# Designing a minibinder for a putative antitoxin

A leucine near the target's C-terminal end is the landmark of this site: side chains from two binder helices gather around it, with charged residues close by. The target is a putative toxin-antitoxin system antitoxin component of the TIGR02293 family, possibly a single domain of it, and the binder has 85 residues.

Target sequence: METKEHEISRRSYDTKKSIQRARKERSKNQESRITVSTGEYAWANKMDRVNLIRKGLPYEAIDVLSKRAALPVKQFLRLFGIPQTTYNKKKRDQELLSGRDSEMVLVLTELMDFGVSVFNDEVEKFQRWLKKPNISLGGVTPESLFDSITGIHEVSNSLNRLEYGNLA

Starting binder sequence: MDILELAKSIPLDLEEWAALLHYIYRKYKKSDDFEGFLDVSEQLLDIIKEKISDPDEIDFLPQRFQKYIDRFLEYLADNGLISIQ

Here is the predicted structure of the unmutated complex.
């Protein structure tokens, strides 16, 4: 008790700065984007996402996803069922992913952006979190669950519990 | 039930801690008791530190706690319960 009261009495915080941070966080824009050599793709809502899925993302978007997750491109190629030689050719030729594969890239990009936000914009900490066995996910790594929409949703649910405390 | 006794008695992981922190926040916000929130939440922070060892998880705790401090103070200011001068 005395130790805890002593720690509380020594605690300092800046009321004005705290209020400013909270107001800034509440007004934060939730836009996602992918930048490739041929252009930029941005979306802020579900209808934007539908439009991009119909248009298709370039194969180069897999490189962007790989860098964001700090995971090898070949891991995503196995996930999407894309042979390396096919990826190299279609990327060079600036070809577009299928609607299904484009949706997976969009969903994973949103997950990366949300996860970074949960870790207070500390990208490297989120990237390490992706690679660590997670008890709430049954002892597997979050990155191991990217092989299905269901797995991706379980990772998203874990991040939501960290951000919002939804264990009621 | 005493939330701190509950936290001591279970294998408390980071996600469970986040849930308990949110519960404490809501409880003390109902009575505008910022000092009570700080006292209980700091004790909860001490408990979770004894139960986790991952440096990234340990570093997450004060950052998440700060977000709740910021939100509580904003709530008090927005309701005229503190001055922001």

All structures and outcomes here are computed, with each substitution's effect inferred from a predicted interface rather than measured.

The landmark is target L162, touched by binder L14, E15 and A18 from helix 2 and F60 from helix 4. Helix 4 continues across the site to the target's stretch from S18 to R26. Each trial modifies the best design so far and is compared with it. Substitutions always refer to the binder.

## The binder's loops and the first part of helix 4

Problem 1. What does D32→N, in the loop before helix 3, do to binding?

Solution. It is predicted to be neutral and is not kept. Neither aspartate nor asparagine makes steady contact with the target, so this charge appears to matter little. Elsewhere, binder D59 gains a salt bridge to target R128 and binder F60 slips off target V118 and L162, with no net effect.

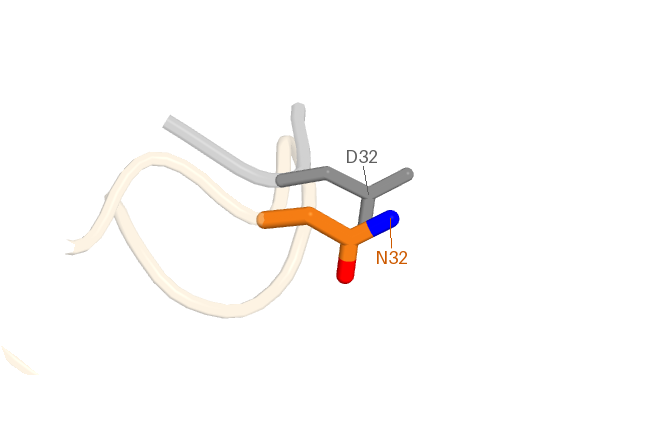
Binder D32→N, with no target residue near enough to draw; close-ups show the old side chain in gray, the new one in orange and target residues in blue. The close-ups each come from a single predicted structure, whose polar contacts are dashed; only those that persist from model to model count as bonds in the text.

Problem 2. How does the binder respond to Q63→N and D70→F, both in helix 4?

Solution. It is predicted to bind much more weakly, and the starting design stays. Q63 hydrogen-bonds to target N120 and E122, while D70 hydrogen-bonds to target S18 and forms a salt bridge with R21. The variant cannot be placed reliably, so its contacts are unknown. Asparagine may be too short, and phenylalanine cannot replace aspartate's polar bonds, but the trial does not separate these effects.

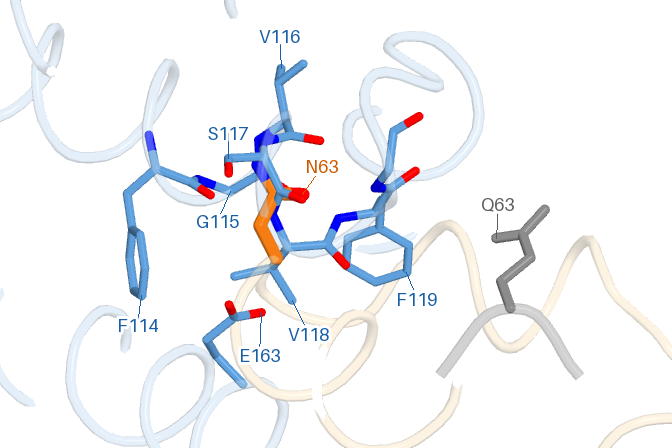
Binder Q63→N near target V118, F119, N120 and E163.

Problem 3. What follows from L38→V in helix 3 together with F60→Y in helix 4?

Solution. Predicted affinity decreases sharply, and the pair is dropped. L38 only grazes target R11 and Y13, whereas F60 rests on the hydrophobic patch of target V118, F119 and L162. No dependable model of the new complex emerges. A tyrosine hydroxyl may be costly to bury there, or valine may disturb helix 3.

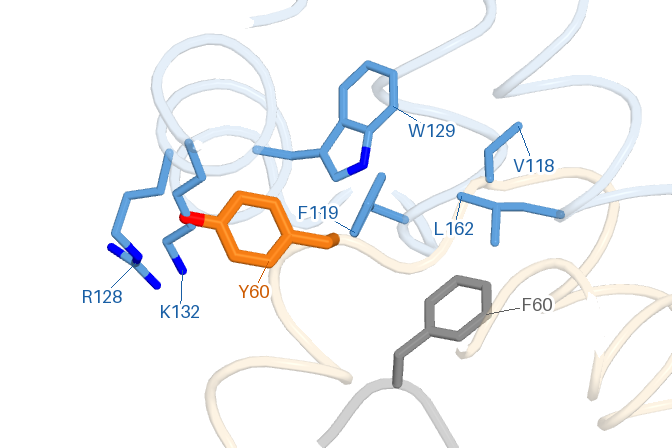
Binder F60→Y among target V118, F119, W129 and L162.

Problem 4. What is the effect of D54→Y, in the loop before helix 4, with Q66→T in that helix?

Solution. Predicted binding is far weaker, so neither is kept. D54 forms a salt bridge with target K132, and Q66 lies lightly against target S18 and R21. The variant's position is uncertain. Tyrosine removes the charge that pairs with the lysine, and threonine favors helices less than glutamine does, so either could contribute.

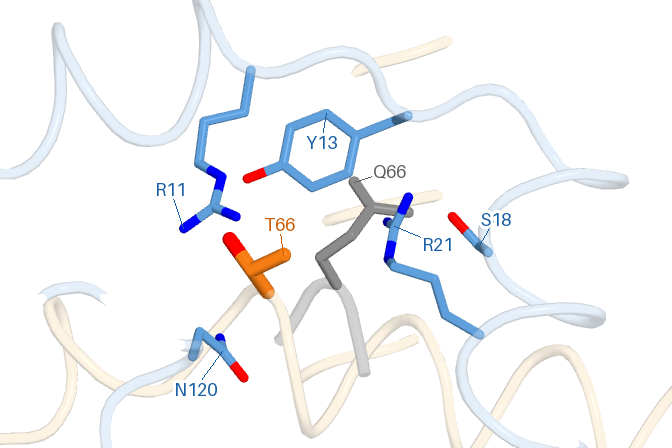
Binder Q66→T with target Y13, S18, R21 and N120.

## The face toward the target's N-terminal region

Problem 5. How do E16→Q in helix 2 and E74→R in helix 4 change the picture?

Solution. The pair is predicted to be strongly deleterious and is discarded. E16 has no lasting target contact, but E74 lies against target A22 and R23 and forms a salt bridge with R26. With no reliable bound structure, the cause is open. Repulsion between the new arginine and the target's arginines is plausible, although E16→Q is not tested separately.

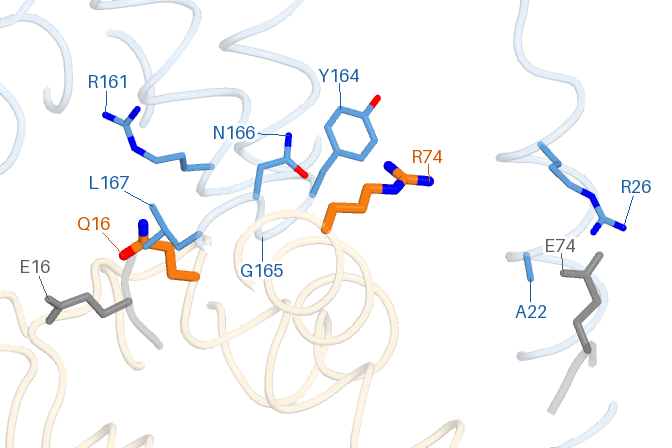
Binder E74→R and E16→Q, with target A22, R26, R161 and Y164 among the residues drawn.

Problem 6. What happens with F34→N alone, in helix 3?

Solution. Predicted affinity falls steeply, and F34 stays. Its ring sits against target Y13, while the asparagine variant has no trustworthy placement. A small polar side chain may give up hydrophobic packing, including any that supports the binder's own fold, so the lost Y13 contact need not be the cause.

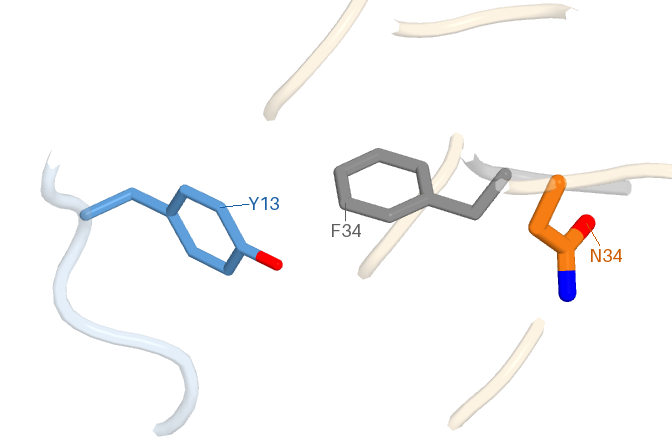
Binder F34→N beside target Y13.

Problem 7. What does D70→L in helix 4 do on its own?

Solution. The binder is predicted to bind far more weakly, so D70 is retained. Leucine can neither hydrogen-bond to target S18 nor pair with R21, and the complex is no longer modelled with confidence. This single substitution suggests that the position needs aspartate's polar chemistry, which also fits the result with phenylalanine in trial 2.

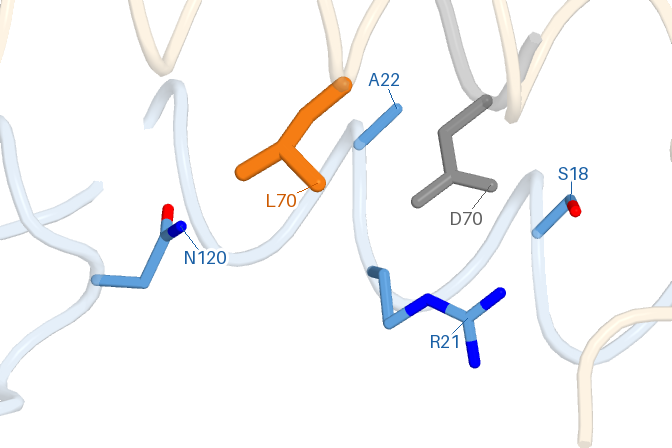
Binder D70→L with target S18, R21, A22 and N120.

Problem 8. How does I84→E, in the binder's C-terminal tail, affect binding?

Solution. Predicted affinity increases, and this variant becomes the best design so far. Isoleucine touches target I19. Glutamate keeps that contact and adds a salt bridge to target R23, probably because it offers both a short nonpolar stem and a charged tip. The gain comes even though binder A18 leaves target L162 and binder K67 loses its salt bridges to target E25 and E163.

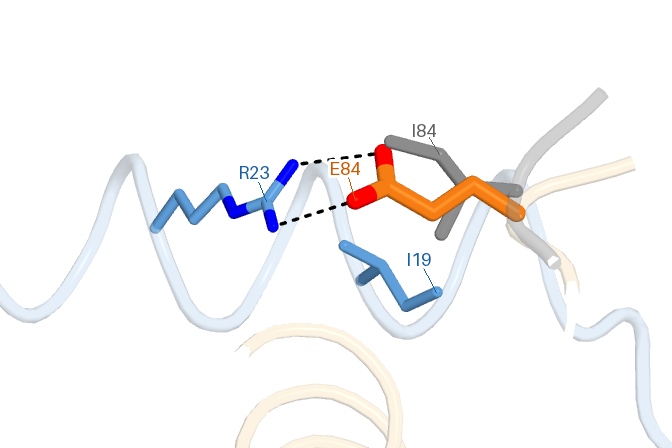
Binder I84→E next to target I19 and R23.

Problem 9. With E84 in place, what comes of A77→K in helix 4?

Solution. Predicted binding is essentially unchanged, and A77 stays. Lysine contacts target I19 as alanine does. Binder E84 loses its hold on target I19 and R23, while binder E74 picks up a salt bridge to R23. The exchange may roughly balance.

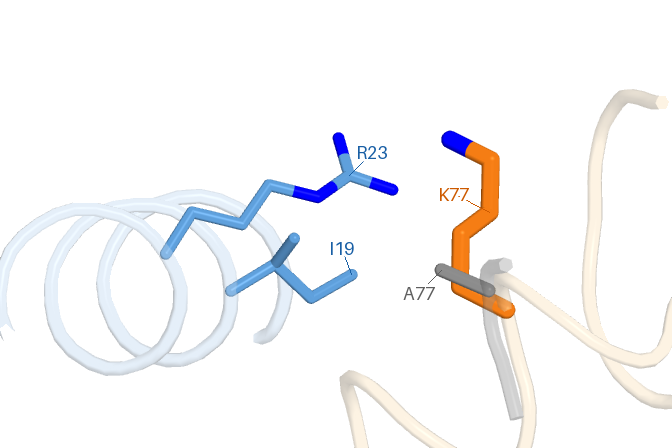
Binder A77→K next to target I19 and R23.

Problem 10. What results from E42→V in helix 3 and D54→F in the following loop?

Solution. The combination is predicted to be highly deleterious and is set aside. E42 forms a salt bridge with target R11, and D54 with target K132. Neither replacement can do so, and the variant's binding mode is unresolved. As in trial 4, an aromatic ring at position 54 accompanies a large predicted loss, but again a second substitution could be responsible.

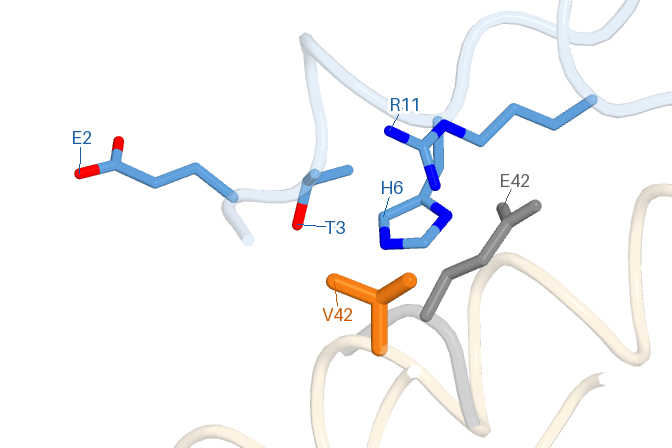
Binder E42→V with target E2, T3, H6 and R11.

Problem 11. What is the outcome of E74→L in helix 4?

Solution. Predicted affinity holds about level, and E74 is kept. Leucine gives up the salt bridge to target R26 but nestles against A22, R23 and R26, presumably using the arginines' nonpolar stems. The salt bridge between binder D78 and target R23 also disappears. Position 74 thus seems not to need a negative charge, so if E74→R contributes in trial 5, the added positive charge is the likelier reason.

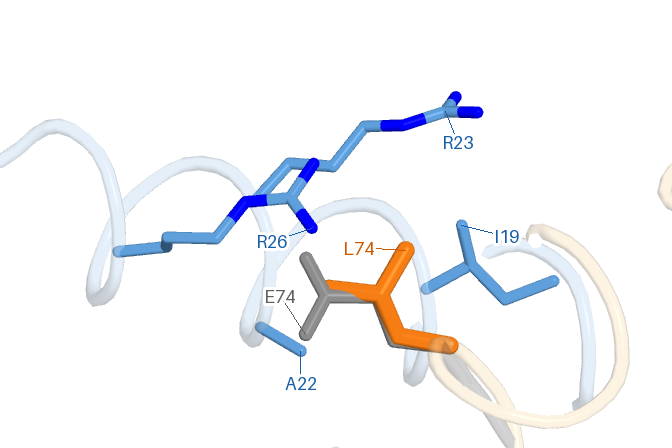
Binder E74→L with target I19, A22, R23 and R26.

## Helix 2 and the margins of the interface

Problem 12. How does A19→P in helix 2 fare?

Solution. Predicted binding is weaker, so alanine remains. Both residues touch target G165, but nearby binder E15 shifts. It loses its hydrogen bond to target S136 and its packing against S158 and R161, and bonds to W129 and N134 instead. Proline lacks a backbone NH and may distort the helix that positions E15.

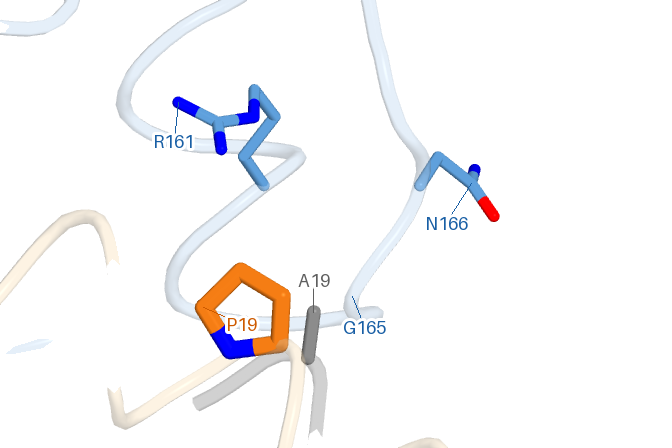
Binder A19→P near target R161, G165 and N166.

Problem 13. What do D56→V and Y68→I, both in helix 4, do together?

Solution. Predicted affinity decreases, and the pair is not carried forward. Valine still touches target R128 but loses aspartate's salt bridges to R128 and K132. Y68 only brushes target E163, and isoleucine makes no steady contact. Losing an acid beside basic target residues is a reasonable explanation, though Y68→I may also contribute.

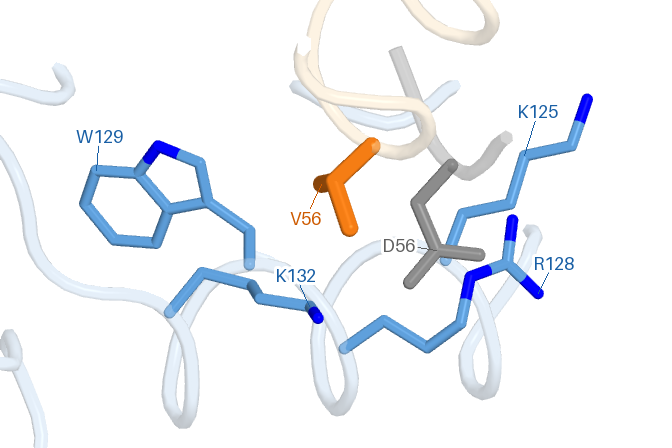
Binder D56→V with target K125, R128, W129 and K132.

Problem 14. What is the effect of F34→Y in helix 3?

Solution. It is predicted to be neutral, and F34 remains. Tyrosine makes no steady target contact, and binder L73 also parts from target Y13. Since these contacts are lost at no evident cost, the result in trial 6 more likely reflects a need for a bulky ring within the binder itself.

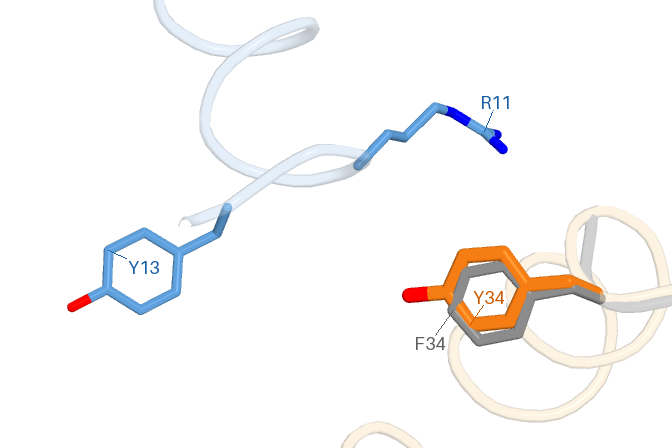
Binder F34→Y with target R11 and Y13.

Problem 15. What happens when H22→N in helix 2 is combined with E42→Q in helix 3?

Solution. The binder is predicted to bind more tightly, and both substitutions are kept. H22 touches target Y164 and G165 and hydrogen-bonds to the Y164 backbone, whereas asparagine touches only G165. Q42 loses the contact and salt bridge with target R11. Meanwhile, binder A18 returns to target L162 and binder K67 regains its salt bridge to target E163. The binder may sit better, but the local contacts do not explain the gain, and neither substitution can be credited alone.

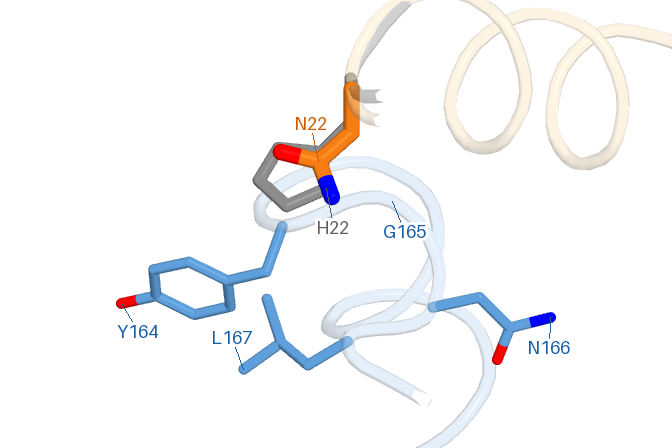
Binder H22→N with target Y164, G165, N166 and L167.

## The whole interface

The best design overall carries H22→N, E42→Q and I84→E. Its interface is modelled with confidence, and its predicted binding is much stronger than that of the starting design.

Final binder sequence: MDILELAKSIPLDLEEWAALLNYIYRKYKKSDDFEGFLDVSQQLLDIIKEKISDPDEIDFLPQRFQKYIDRFLEYLADNGLISEQ

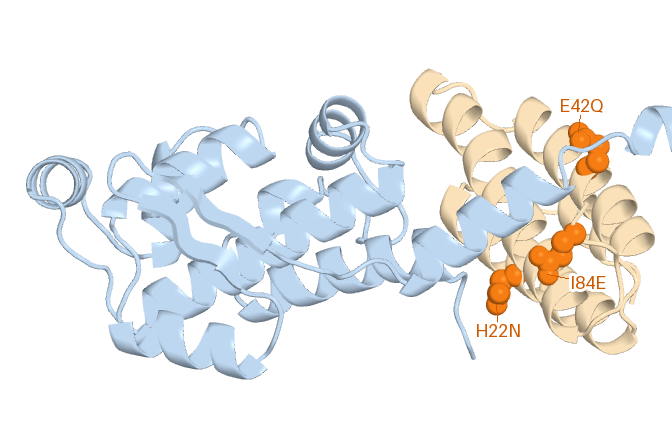
The final complex, with the target in pale blue, the binder in pale orange and the side chains that differ from the start as orange spheres.

## What this target wants from a binder

The predictions favor a hydrophobic center bordered by charged and polar side chains. Binder L14, A18 and F60 cover target L162, with F60 also reaching V118 and F119. Nearby, binder E15 pairs with target R161, Q63 hydrogen-bonds to target N120 and E122, and R64, K67 and R71 meet target E163. These roles rest mainly on modelled contacts, since none of these positions is varied alone.

On either side, the predictions favor acids facing the target's basic residues. Binder D54, D56 and D59 meet target K125, R128 and K132, while binder D70, D78 and E84 meet target R21, R23 and R26. The evidence is clearest for aspartate at 70 and glutamate at 84. Binder position 74 accepts glutamate or leucine, 77 alanine or lysine, and 34 phenylalanine or tyrosine. Asparagine at 22 and glutamine at 42 are favored as a pair.

The predictions argue against leucine at binder position 70, asparagine at 34 and proline at 19. More tentatively, because the evidence comes from paired substitutions, they also disfavor hydrophobic replacements at 54 and 56, tyrosine at 60 and a positive charge at 74.